On riboflavin kinase from Devosia riboflavina, the surface in question is built mostly from loops, with a few strands and helical turns alongside. It mixes lysines, arginines and acidic groups with nonpolar side chains such as proline, phenylalanine and leucine. The binder is an antibody Fv, made of a VH and a VL chain.

Target sequence: MGIRLSGCVIHGDKRGRKLGFPTANLSIAPGVELPPDGVYSCIVWLPGQTTHHGATASVGNNPTFDDVKERRVEIYIHDFDGTLYGHELNICLLTRLRDMRRFSGLDDLTGQTERDVAQSRAMLAHHALTGLLP

Starting design: VH: QVQLVESGGGVVQPGRSLRLSCTASGFTFSDYGMHWVRQAPAKGLEWVAVISWDGSRKYYADSVKGRFTFSRDNSQDTLYLQLNSLRPEDTAVYYCARTGIYWSDYSFDVWGQGTMVTVSS VL: AIRMTQSPSSFSASTGDRVTITCRASQDISKYVAWYQQKSGKAPKFLIYYASTLQSGVPSRFSGSGSGTDFTLTINSLQSEDFATYYCQQYDSYPLTFGQGTRVEIT

In silico complex, binder last:
Amino acid sequence: MGIRLSGCVIHGDKRGRKLGFPTANLSIAPGVELPPDGVYSCIVWLPGQTTHHGATASVGNNPTFDDVKERRVEIYIHDFDGTLYGHELNICLLTRLRDMRRFSGLDDLTGQTERDVAQSRAMLAHHALTGLLP
Amino acid sequence: QVQLVESGGGVVQPGRSLRLSCTASGFTFSDYGMHWVRQAPAKGLEWVAVISWDGSRKYYADSVKGRFTFSRDNSQDTLYLQLNSLRPEDTAVYYCARTGIYWSDYSFDVWGQGTMVTVSS
Amino acid sequence: AIRMTQSPSSFSASTGDRVTITCRASQDISKYVAWYQQKSGKAPKFLIYYASTLQSGVPSRFSGSGSGTDFTLTINSLQSEDFATYYCQQYDSYPLTFGQGTRVEIT
Repeated sequence: MGIRLSGCVIHGDKRGRKLGFPTANLSIAPGVELPPDGVYSCIVWLPGQTTHHGATASVGNNPTFDDVKERRVEIYIHDFDGTLYGHELNICLLTRLRDMRRFSGLDDLTGQTERDVAQSRAMLAHHALTGLLP
Repeated sequence: QVQLVESGGGVVQPGRSLRLSCTASGFTFSDYGMHWVRQAPAKGLEWVAVISWDGSRKYYADSVKGRFTFSRDNSQDTLYLQLNSLRPEDTAVYYCARTGIYWSDYSFDVWGQGTMVTVSS
Repeated sequence: AIRMTQSPSSFSASTGDRVTITCRASQDISKYVAWYQQKSGKAPKFLIYYASTLQSGVPSRFSGSGSGTDFTLTINSLQSEDFATYYCQQYDSYPLTFGQGTRVEIT
């Protein structure tokens, strides 16, 4: 079906809050192989839940100076506005929607995010994902 | 017109200090992470430091860590680089540079004209 | 730190030539490579990011390719304004690092 991942929600740069798309940043264990960088349609299970939420995720670089490099997954959970710091999430990356790109400003980033979320919702609506378990 | 203008370079003796400034115009300065990159005479480019959009995170190349301090004033659209304990190997043209707005986008789309720092006896 | 090695260090060419410059990373950096053009006495000019995406306003004779460790900048039909030094830069991880440069000279 897709690529199953899990990770702990950590603090990001807080840019998503400024844009109206609060995102969870997942720390993925070293050695776990990630798919090609890009933006994905995905589903997520919150802690202790067997039903899933739709989501939109990005997989990309995360440069750090003082540590071993980590790749991170940034997830906007559709129709969810809760706090998940310190919690473990299970996700399944489904369809790669696009490559990473550069943005000319916050309006450009926000517009692209809106399009990505709309495309993710449309893809999820066409798939029979009922009954999938973490 | 998006523009970055550096100033504050000069000739100084080893062990002395300088403060470089970079003034931005033509874009929303507080949305961008900013960098310093230097180039020694007839040499390649060397990344020096980064500061996050709000100034809360700063990182330095090992060659300058502990000697250089990067800061920004978003109310004045200005960057500062304090260069302490200068060495002859710090001799270079210093550029400020703008990076992308998203955390995975650390390429430099706008550069200033540079300011020359010469450290010699 | 990730070392970026450019080849060749210099290159003599004529207007109209196809020029290829390579850049090799010391580890897998996905597509997080940018290319810059620098003329003598000037600041670098942004050409390409994400290995192959042209910055707005850059002529279509420039192209980039590669993923992983091996990357290429190509100039199709070299123009007189293209004689300059070219740098690759990785932005996969800090410290951000540049190749040593490739000088493209007139024959």

Every structure and outcome here is computed, so each ranking is a prediction about binding and not a measurement. Each step edits the best design so far, called the parent. Binder residues carry a VH or VL label, and unlabelled ones belong to the target. Numbering runs sequentially along each chain, not by an antibody scheme.

## Step 1: VH 57 and 106

Aspartate goes in place of VH Arg57 in CDR-H2, and tryptophan in place of VH Tyr106 in CDR-H3. The starting design has no reliable placement on the target, so neither old residue has contacts to describe.

The variant ranks just as poorly, and the parent stays. Reversing a charge and enlarging a ring still leave the Fv without a settled position.

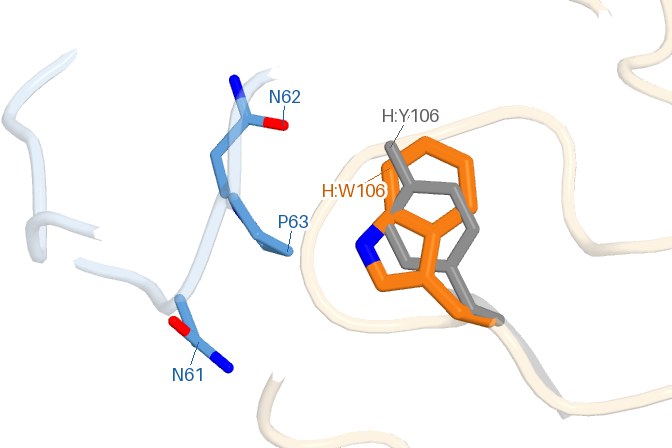
Tryptophan (orange) in place of VH Tyr106 (gray), with target Asn61, Asn62 and Pro63 in blue. These views use one predicted model apiece and draw its polar contacts as dashes; the text goes by what most predictions agree on, which may be fewer bonds.

## Step 2: VH 56 and VL 94

This step puts aspartate in place of VH Ser56 in CDR-H2 and tryptophan in place of VL Tyr94 in CDR-L3. Again, the old residues have no dependable contacts.

The design ranks far higher and becomes the parent. VH Asp56 forms a salt bridge with target Lys14. VL Trp94 lies against target Pro63 and Phe65 and hydrogen-bonds to the backbone of Pro63 and Thr64. A charge pair at one site and a broad ring on a nonpolar loop at another plausibly fix the Fv's orientation, though their shares cannot be separated.

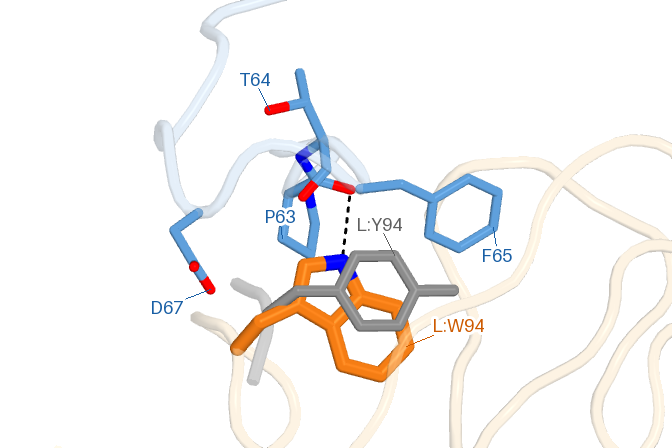
Tryptophan in place of VL Tyr94, with target Pro63, Thr64, Phe65 and Asp67.

## Step 3: VH 59, 99 and 106, VL 92 and 93

Histidine goes in place of VH Tyr59, which rests on target Phe65 and Asp67 and hydrogen-bonds to the latter. Alanine comes in place of VH Thr99, which grazes Arg102, and isoleucine in place of VH Tyr106, which hydrogen-bonds to Asn62. CDR-L3 takes phenylalanine in place of VL Asp92, which has a hydrogen bond to Asn61 and a salt bridge to Lys69, and tryptophan in place of VL Ser93, which brushes Pro63 and Lys69.

Together the edits rank far lower and are dropped. The Fv no longer docks convincingly. Trading polar partners for greasy side chains is a likely cause, but no single edit can be blamed.

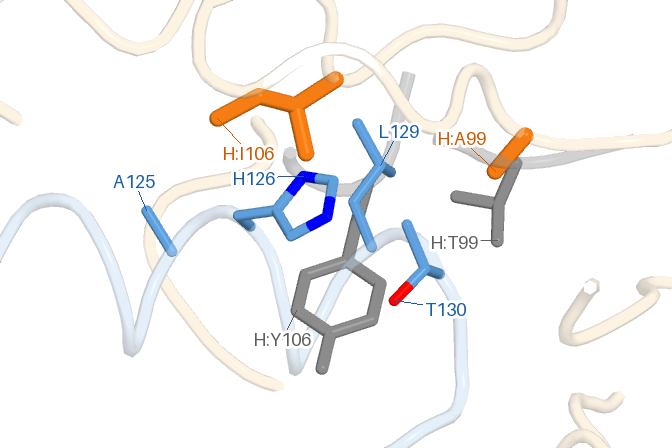
Isoleucine in place of VH Tyr106 and alanine in place of VH Thr99, with the parent overlaid on the variant's pose, near target Ala125, His126, Leu129 and Thr130.

## Step 4: VH 50, 57, 59 and 110, VL 93

CDR-H2 takes isoleucine in place of VH Val50, aspartate in place of VH Arg57 and tryptophan in place of VH Tyr59. Each old residue touches target Phe65, and the tyrosine also hydrogen-bonds to Asp67. Serine goes in place of VH Val110, which has no lasting contact, and valine in place of VL Ser93, at the fringe of Pro63 and Lys69.

This combination ranks higher, and all its edits carry forward. VH Trp59 now covers Phe65, joined by framework VH Trp47, while the new residues at VH 50, 57 and 110 make no consistent contact. VL Val93 only skims Pro63. Elsewhere, VH Trp53 reaches Lys14 and the VH Ser104 backbone bonds to Asn61, as VL Asp92 loses its own bond there. Better aromatic packing around Phe65 may outweigh such losses.

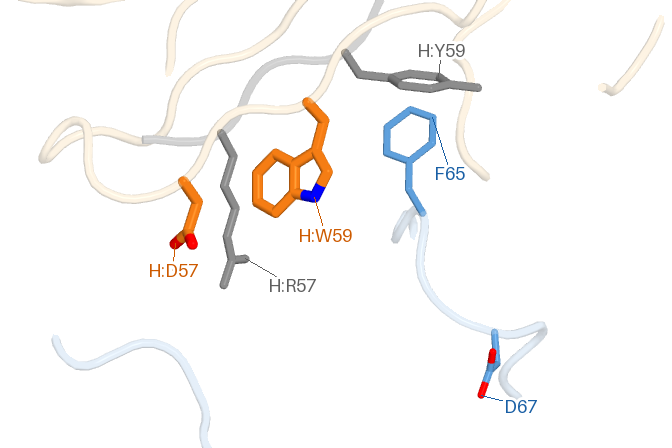
Tryptophan in place of VH Tyr59 and aspartate in place of VH Arg57, with target Phe65 and Asp67.

## Step 5: VL 32

The lone edit is threonine in place of VL Tyr32. This CDR-L1 ring sits against target Asp37 and Asn61, hydrogen-bonding to Asp37 and the Asn61 backbone.

The variant ranks far lower, with no trustworthy pose, so the tyrosine stays. Threonine also has a hydroxyl, but it probably lacks both the reach and the flat surface this site needs.

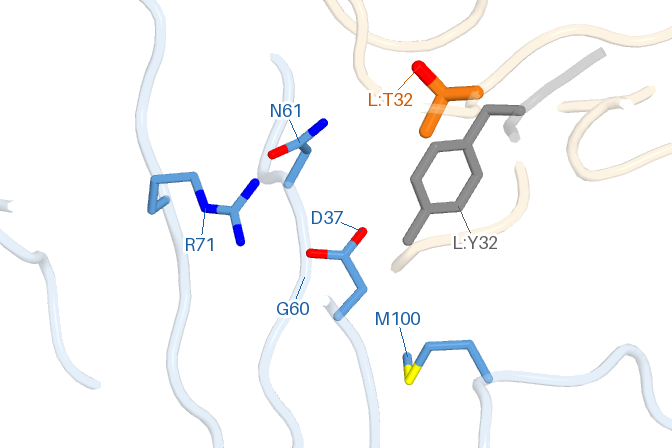
Threonine in place of VL Tyr32, with target Asp37, Gly60, Asn61, Arg71 and Met100.

## Step 6: VL 96

Isoleucine goes in place of VL Leu96, a CDR-L3 residue with no regular target contact.

The rank is essentially unchanged, and the parent is kept. Isoleucine does not engage the target either. Contacts shift elsewhere, with VH Trp103 meeting Ser58 and VL Trp94 losing its bond to the Pro63 backbone, but this swap of isomers seems to matter little.

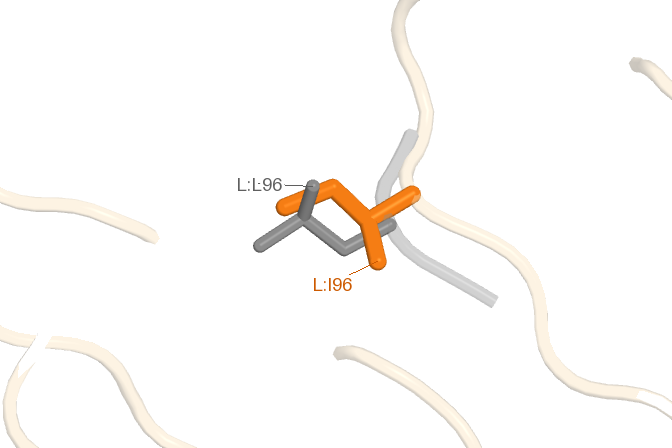
Isoleucine in place of VL Leu96, with no target residue near enough to draw.

## Step 7: VH 33 and VL 93

Here alanine goes in place of VH Gly33 in CDR-H1, and threonine in place of VL Val93. The glycine has no persistent contact, and the valine lightly touches target Pro63.

The pair ranks lower and is set aside. Neither new residue holds the target, and contacts fade between VH Trp53 and Lys14, VH Ser104 and Asn61, and VH Asp109 and Arg102. A methyl group added at the glycine might nudge neighbouring loops, though either edit could be responsible.

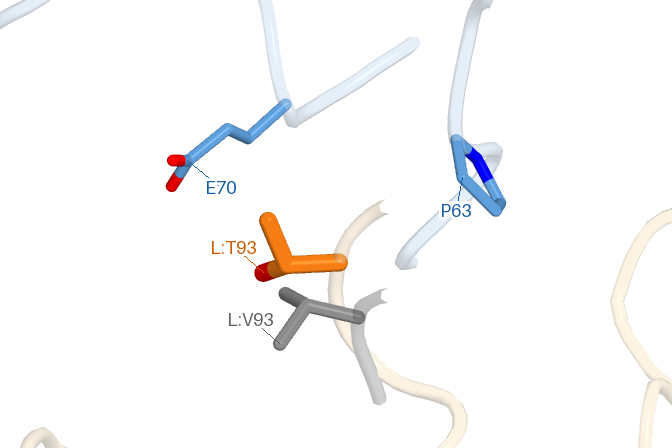
Threonine in place of VL Val93, with target Pro63 and Glu70.

## Step 8: VH 52 and VL 93

Threonine in place of VL Val93, beside target Pro63, now comes with threonine in place of VH Ser52, a CDR-H2 residue without a stable contact.

This design ranks level with the parent, which stays. VL Thr93 grazes Lys69 and VH Thr52 finds no partner, while VH Trp47 leaves Phe65 and VL Trp94 loses its bond to the Pro63 backbone. Since VL Thr93 is tolerated here, VH Ala33 looks the likelier problem in step 7.

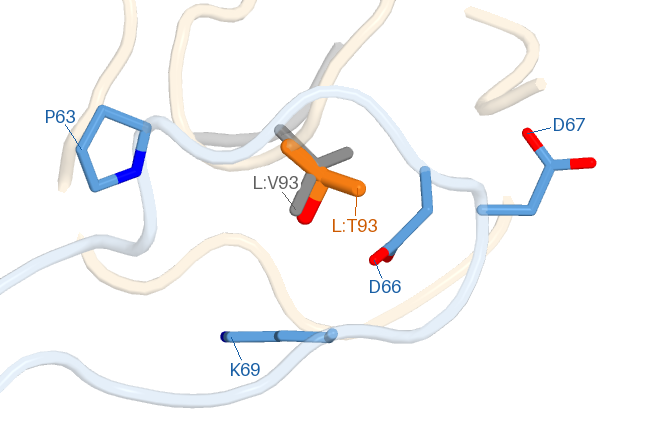
Threonine in place of VL Val93, with target Pro63, Asp66, Asp67 and Lys69.

## Step 9: VH 103 and 107

CDR-H3 receives glutamate in place of both VH Trp103 and VH Ser107. The tryptophan nestles among target Gly60, Arg72, Glu74 and Met100 and hydrogen-bonds to Glu74. The serine hydrogen-bonds to Arg102.

The result ranks far lower and is discarded, its placement now uncertain. Acids might seem to suit the nearby arginines, but glutamate at VH 103 removes a large ring and a hydrogen-bond donor and would bring like charge toward Glu74. The edit at VH 107 may also contribute.

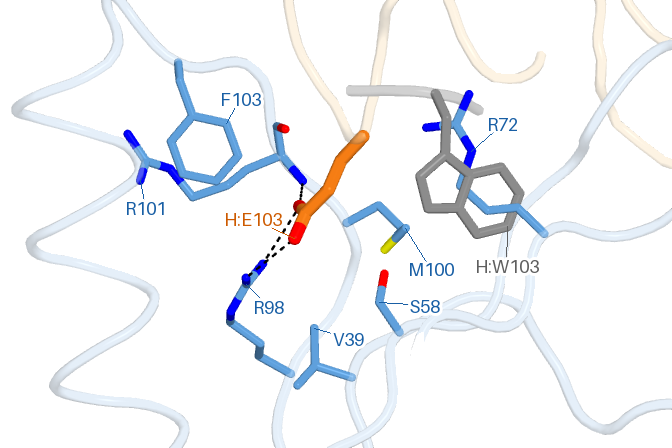
Glutamate in place of VH Trp103, with the parent overlaid on the variant's pose, among target residues including Ser58, Arg72, Met100 and Phe103.

## Step 10: VH 50 and VL 93

Phenylalanine goes in place of VH Ile50, which lacks a lasting contact, and threonine in place of VL Val93, which skims target Pro63.

Ranking slightly higher, this becomes the parent. VL Thr93 brushes Pro63, Thr64 and Asp67, and VH Phe50 has no consistent target partner. VH Trp53 slips off Lys14, and VL Trp94 gives up its bond to the Pro63 backbone. These contacts do not explain the small gain.

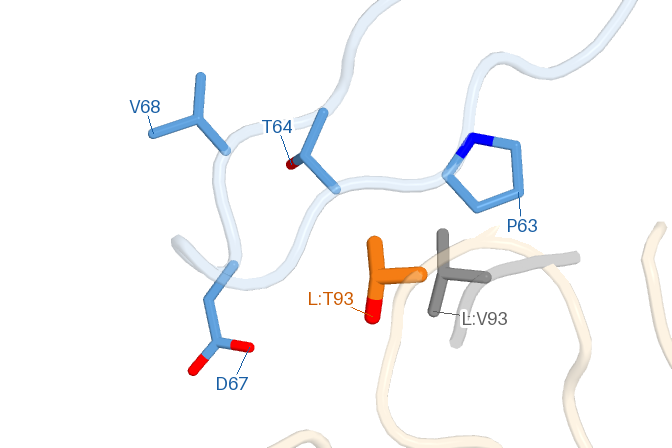
Threonine in place of VL Val93, with target Pro63, Thr64, Asp67 and Val68.

## Step 11: VH 50 and VL 96

Isoleucine goes in place of both VH Phe50 and VL Leu96, neither of which steadily touches the target.

The variant ranks lower, so both old residues remain. VH Ile50 does reach target Phe65, but hydrogen bonds reshuffle along VL. Those from VL Gln27 to Asp67, VL Ser30 to Lys69 and VL Trp94 to Thr64 disappear, while VL Asp28 gains one to Lys69 and VL Trp94 to Pro63. Because the VL 96 edit is neutral in step 6, suspicion falls on losing the phenylalanine, which may support the loops from within.

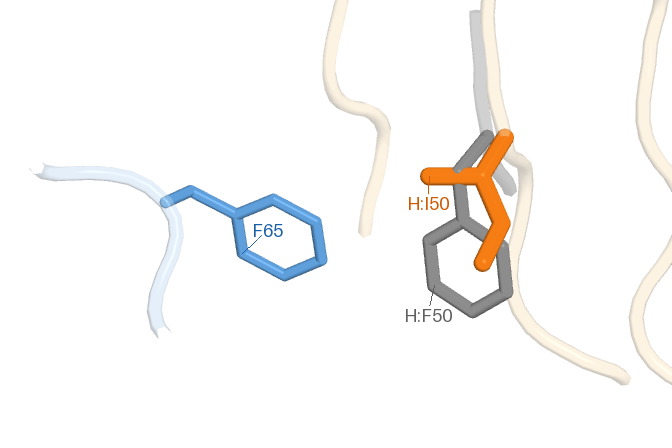
Isoleucine in place of VH Phe50, with target Phe65.

## Step 12: VH 50 and 107

Isoleucine in place of VH Phe50 is paired with histidine in place of VH Ser107. Only the serine has a regular contact, its hydrogen bond to target Arg102.

This pair ranks far lower and is not kept. No dependable pose emerges. The Fv still docks with VH Ile50 in step 11, so histidine is the stronger suspect, perhaps crowding the arginine.

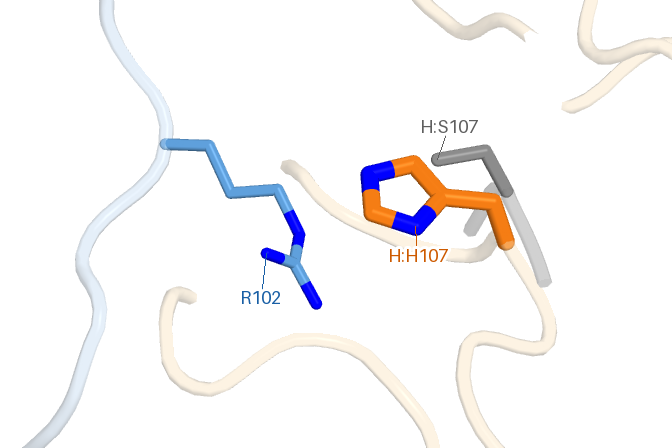
Histidine in place of VH Ser107, with target Arg102.

## Step 13: VH 100

Tyrosine goes in place of VH Gly100, a CDR-H3 residue in glancing contact with target Arg102.

On this edit alone, the design ranks far lower and loses its defined placement. The glycine stays. There is probably no room for a ring here, or the loop needs a backbone shape that glycine adopts more easily.

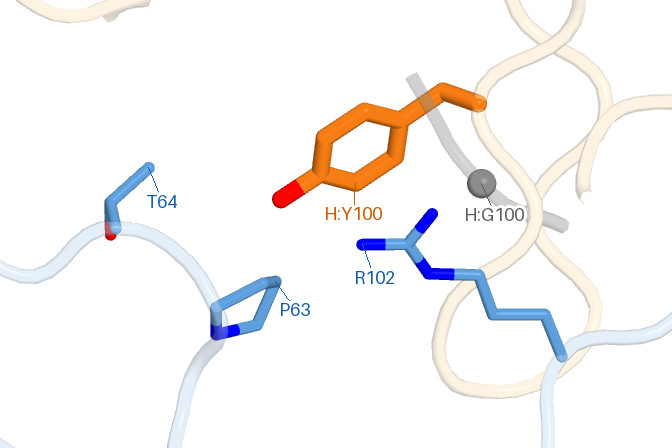
Tyrosine in place of VH Gly100, with target Pro63, Thr64 and Arg102.

## Step 14: VH 50 and 106, VL 96

Phenylalanine goes in place of VH Tyr106, which leans on target Pro63. Isoleucine goes in place of VH Phe50 and VL Leu96, both without stable contacts.

The design ranks lower, and the parent stands. VH Phe106 contacts Pro63 and Thr64, and neither isoleucine engages the target. Despite some gains elsewhere, VH Trp47 loses Phe65, and VL Ala1 and VL Gln27 lose their hydrogen bonds to Asp67. The same isoleucines rank lower in step 11, so the missing tyrosine hydroxyl need not be the cause.

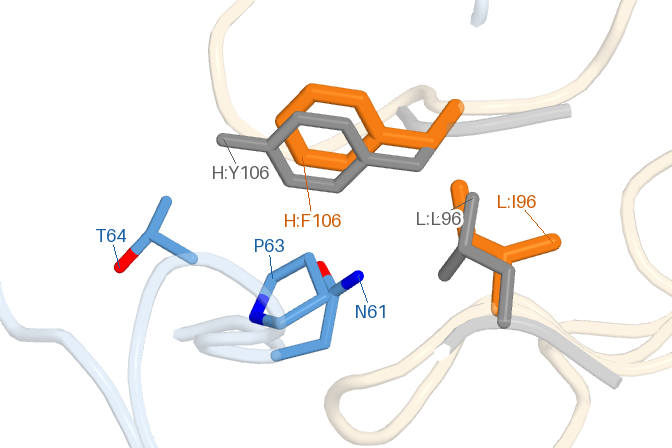
Phenylalanine in place of VH Tyr106 and isoleucine in place of VL Leu96, with target Asn61, Pro63 and Thr64.

## What the predictions favor

The best design comes from step 10. It ranks far higher than the start, with a moderately confident predicted interface. Its changes are VH Phe50, VH Asp56, VH Asp57, VH Trp59, VH Ser110, VL Thr93 and VL Trp94.

Final design: VH: QVQLVESGGGVVQPGRSLRLSCTASGFTFSDYGMHWVRQAPAKGLEWVAFISWDGDDKWYADSVKGRFTFSRDNSQDTLYLQLNSLRPEDTAVYYCARTGIYWSDYSFDSWGQGTMVTVSS VL: AIRMTQSPSSFSASTGDRVTITCRASQDISKYVAWYQQKSGKAPKFLIYYASTLQSGVPSRFSGSGSGTDFTLTINSLQSEDFATYYCQQYDTWPLTFGQGTRVEIT

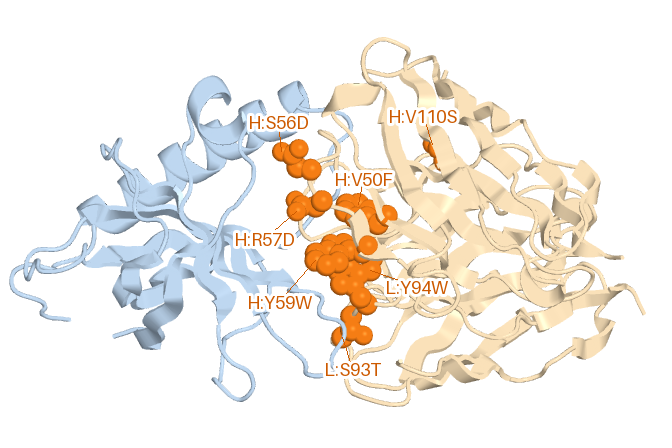
The whole final complex, with the target in pale blue, the binder in pale orange and side chains that differ from the start as orange spheres.

The predictions favor large aromatic side chains at the main anchors. VL Trp94, VH Trp59, VH Trp47 and VH Tyr106 cover the target loop from Pro63 to Phe65, and VL Tyr32 spans Asp37 and Asn61. VH Tyr102 and VH Trp103 combine packing with hydrogen bonds to Glu74, while nonpolar VH Ile101 meets Phe103 and Leu106.

Around those anchors, the models favor acids facing the target's positive charges: VH Asp54 and VH Asp56 at Lys14, VH Asp105 and VH Asp109 at Arg102, and VL Asp92 at Lys69 and Arg71. Phenylalanine at VH 50 is a more tentative preference.

The clearest things to avoid are shrinking VL Tyr32 and putting bulk at VH Gly100. Combined edits also argue against an acid at VH 103, against enlarging VH Gly33, and against larger side chains at VH 107, where the predictions favor a small, polar serine beside target Arg102.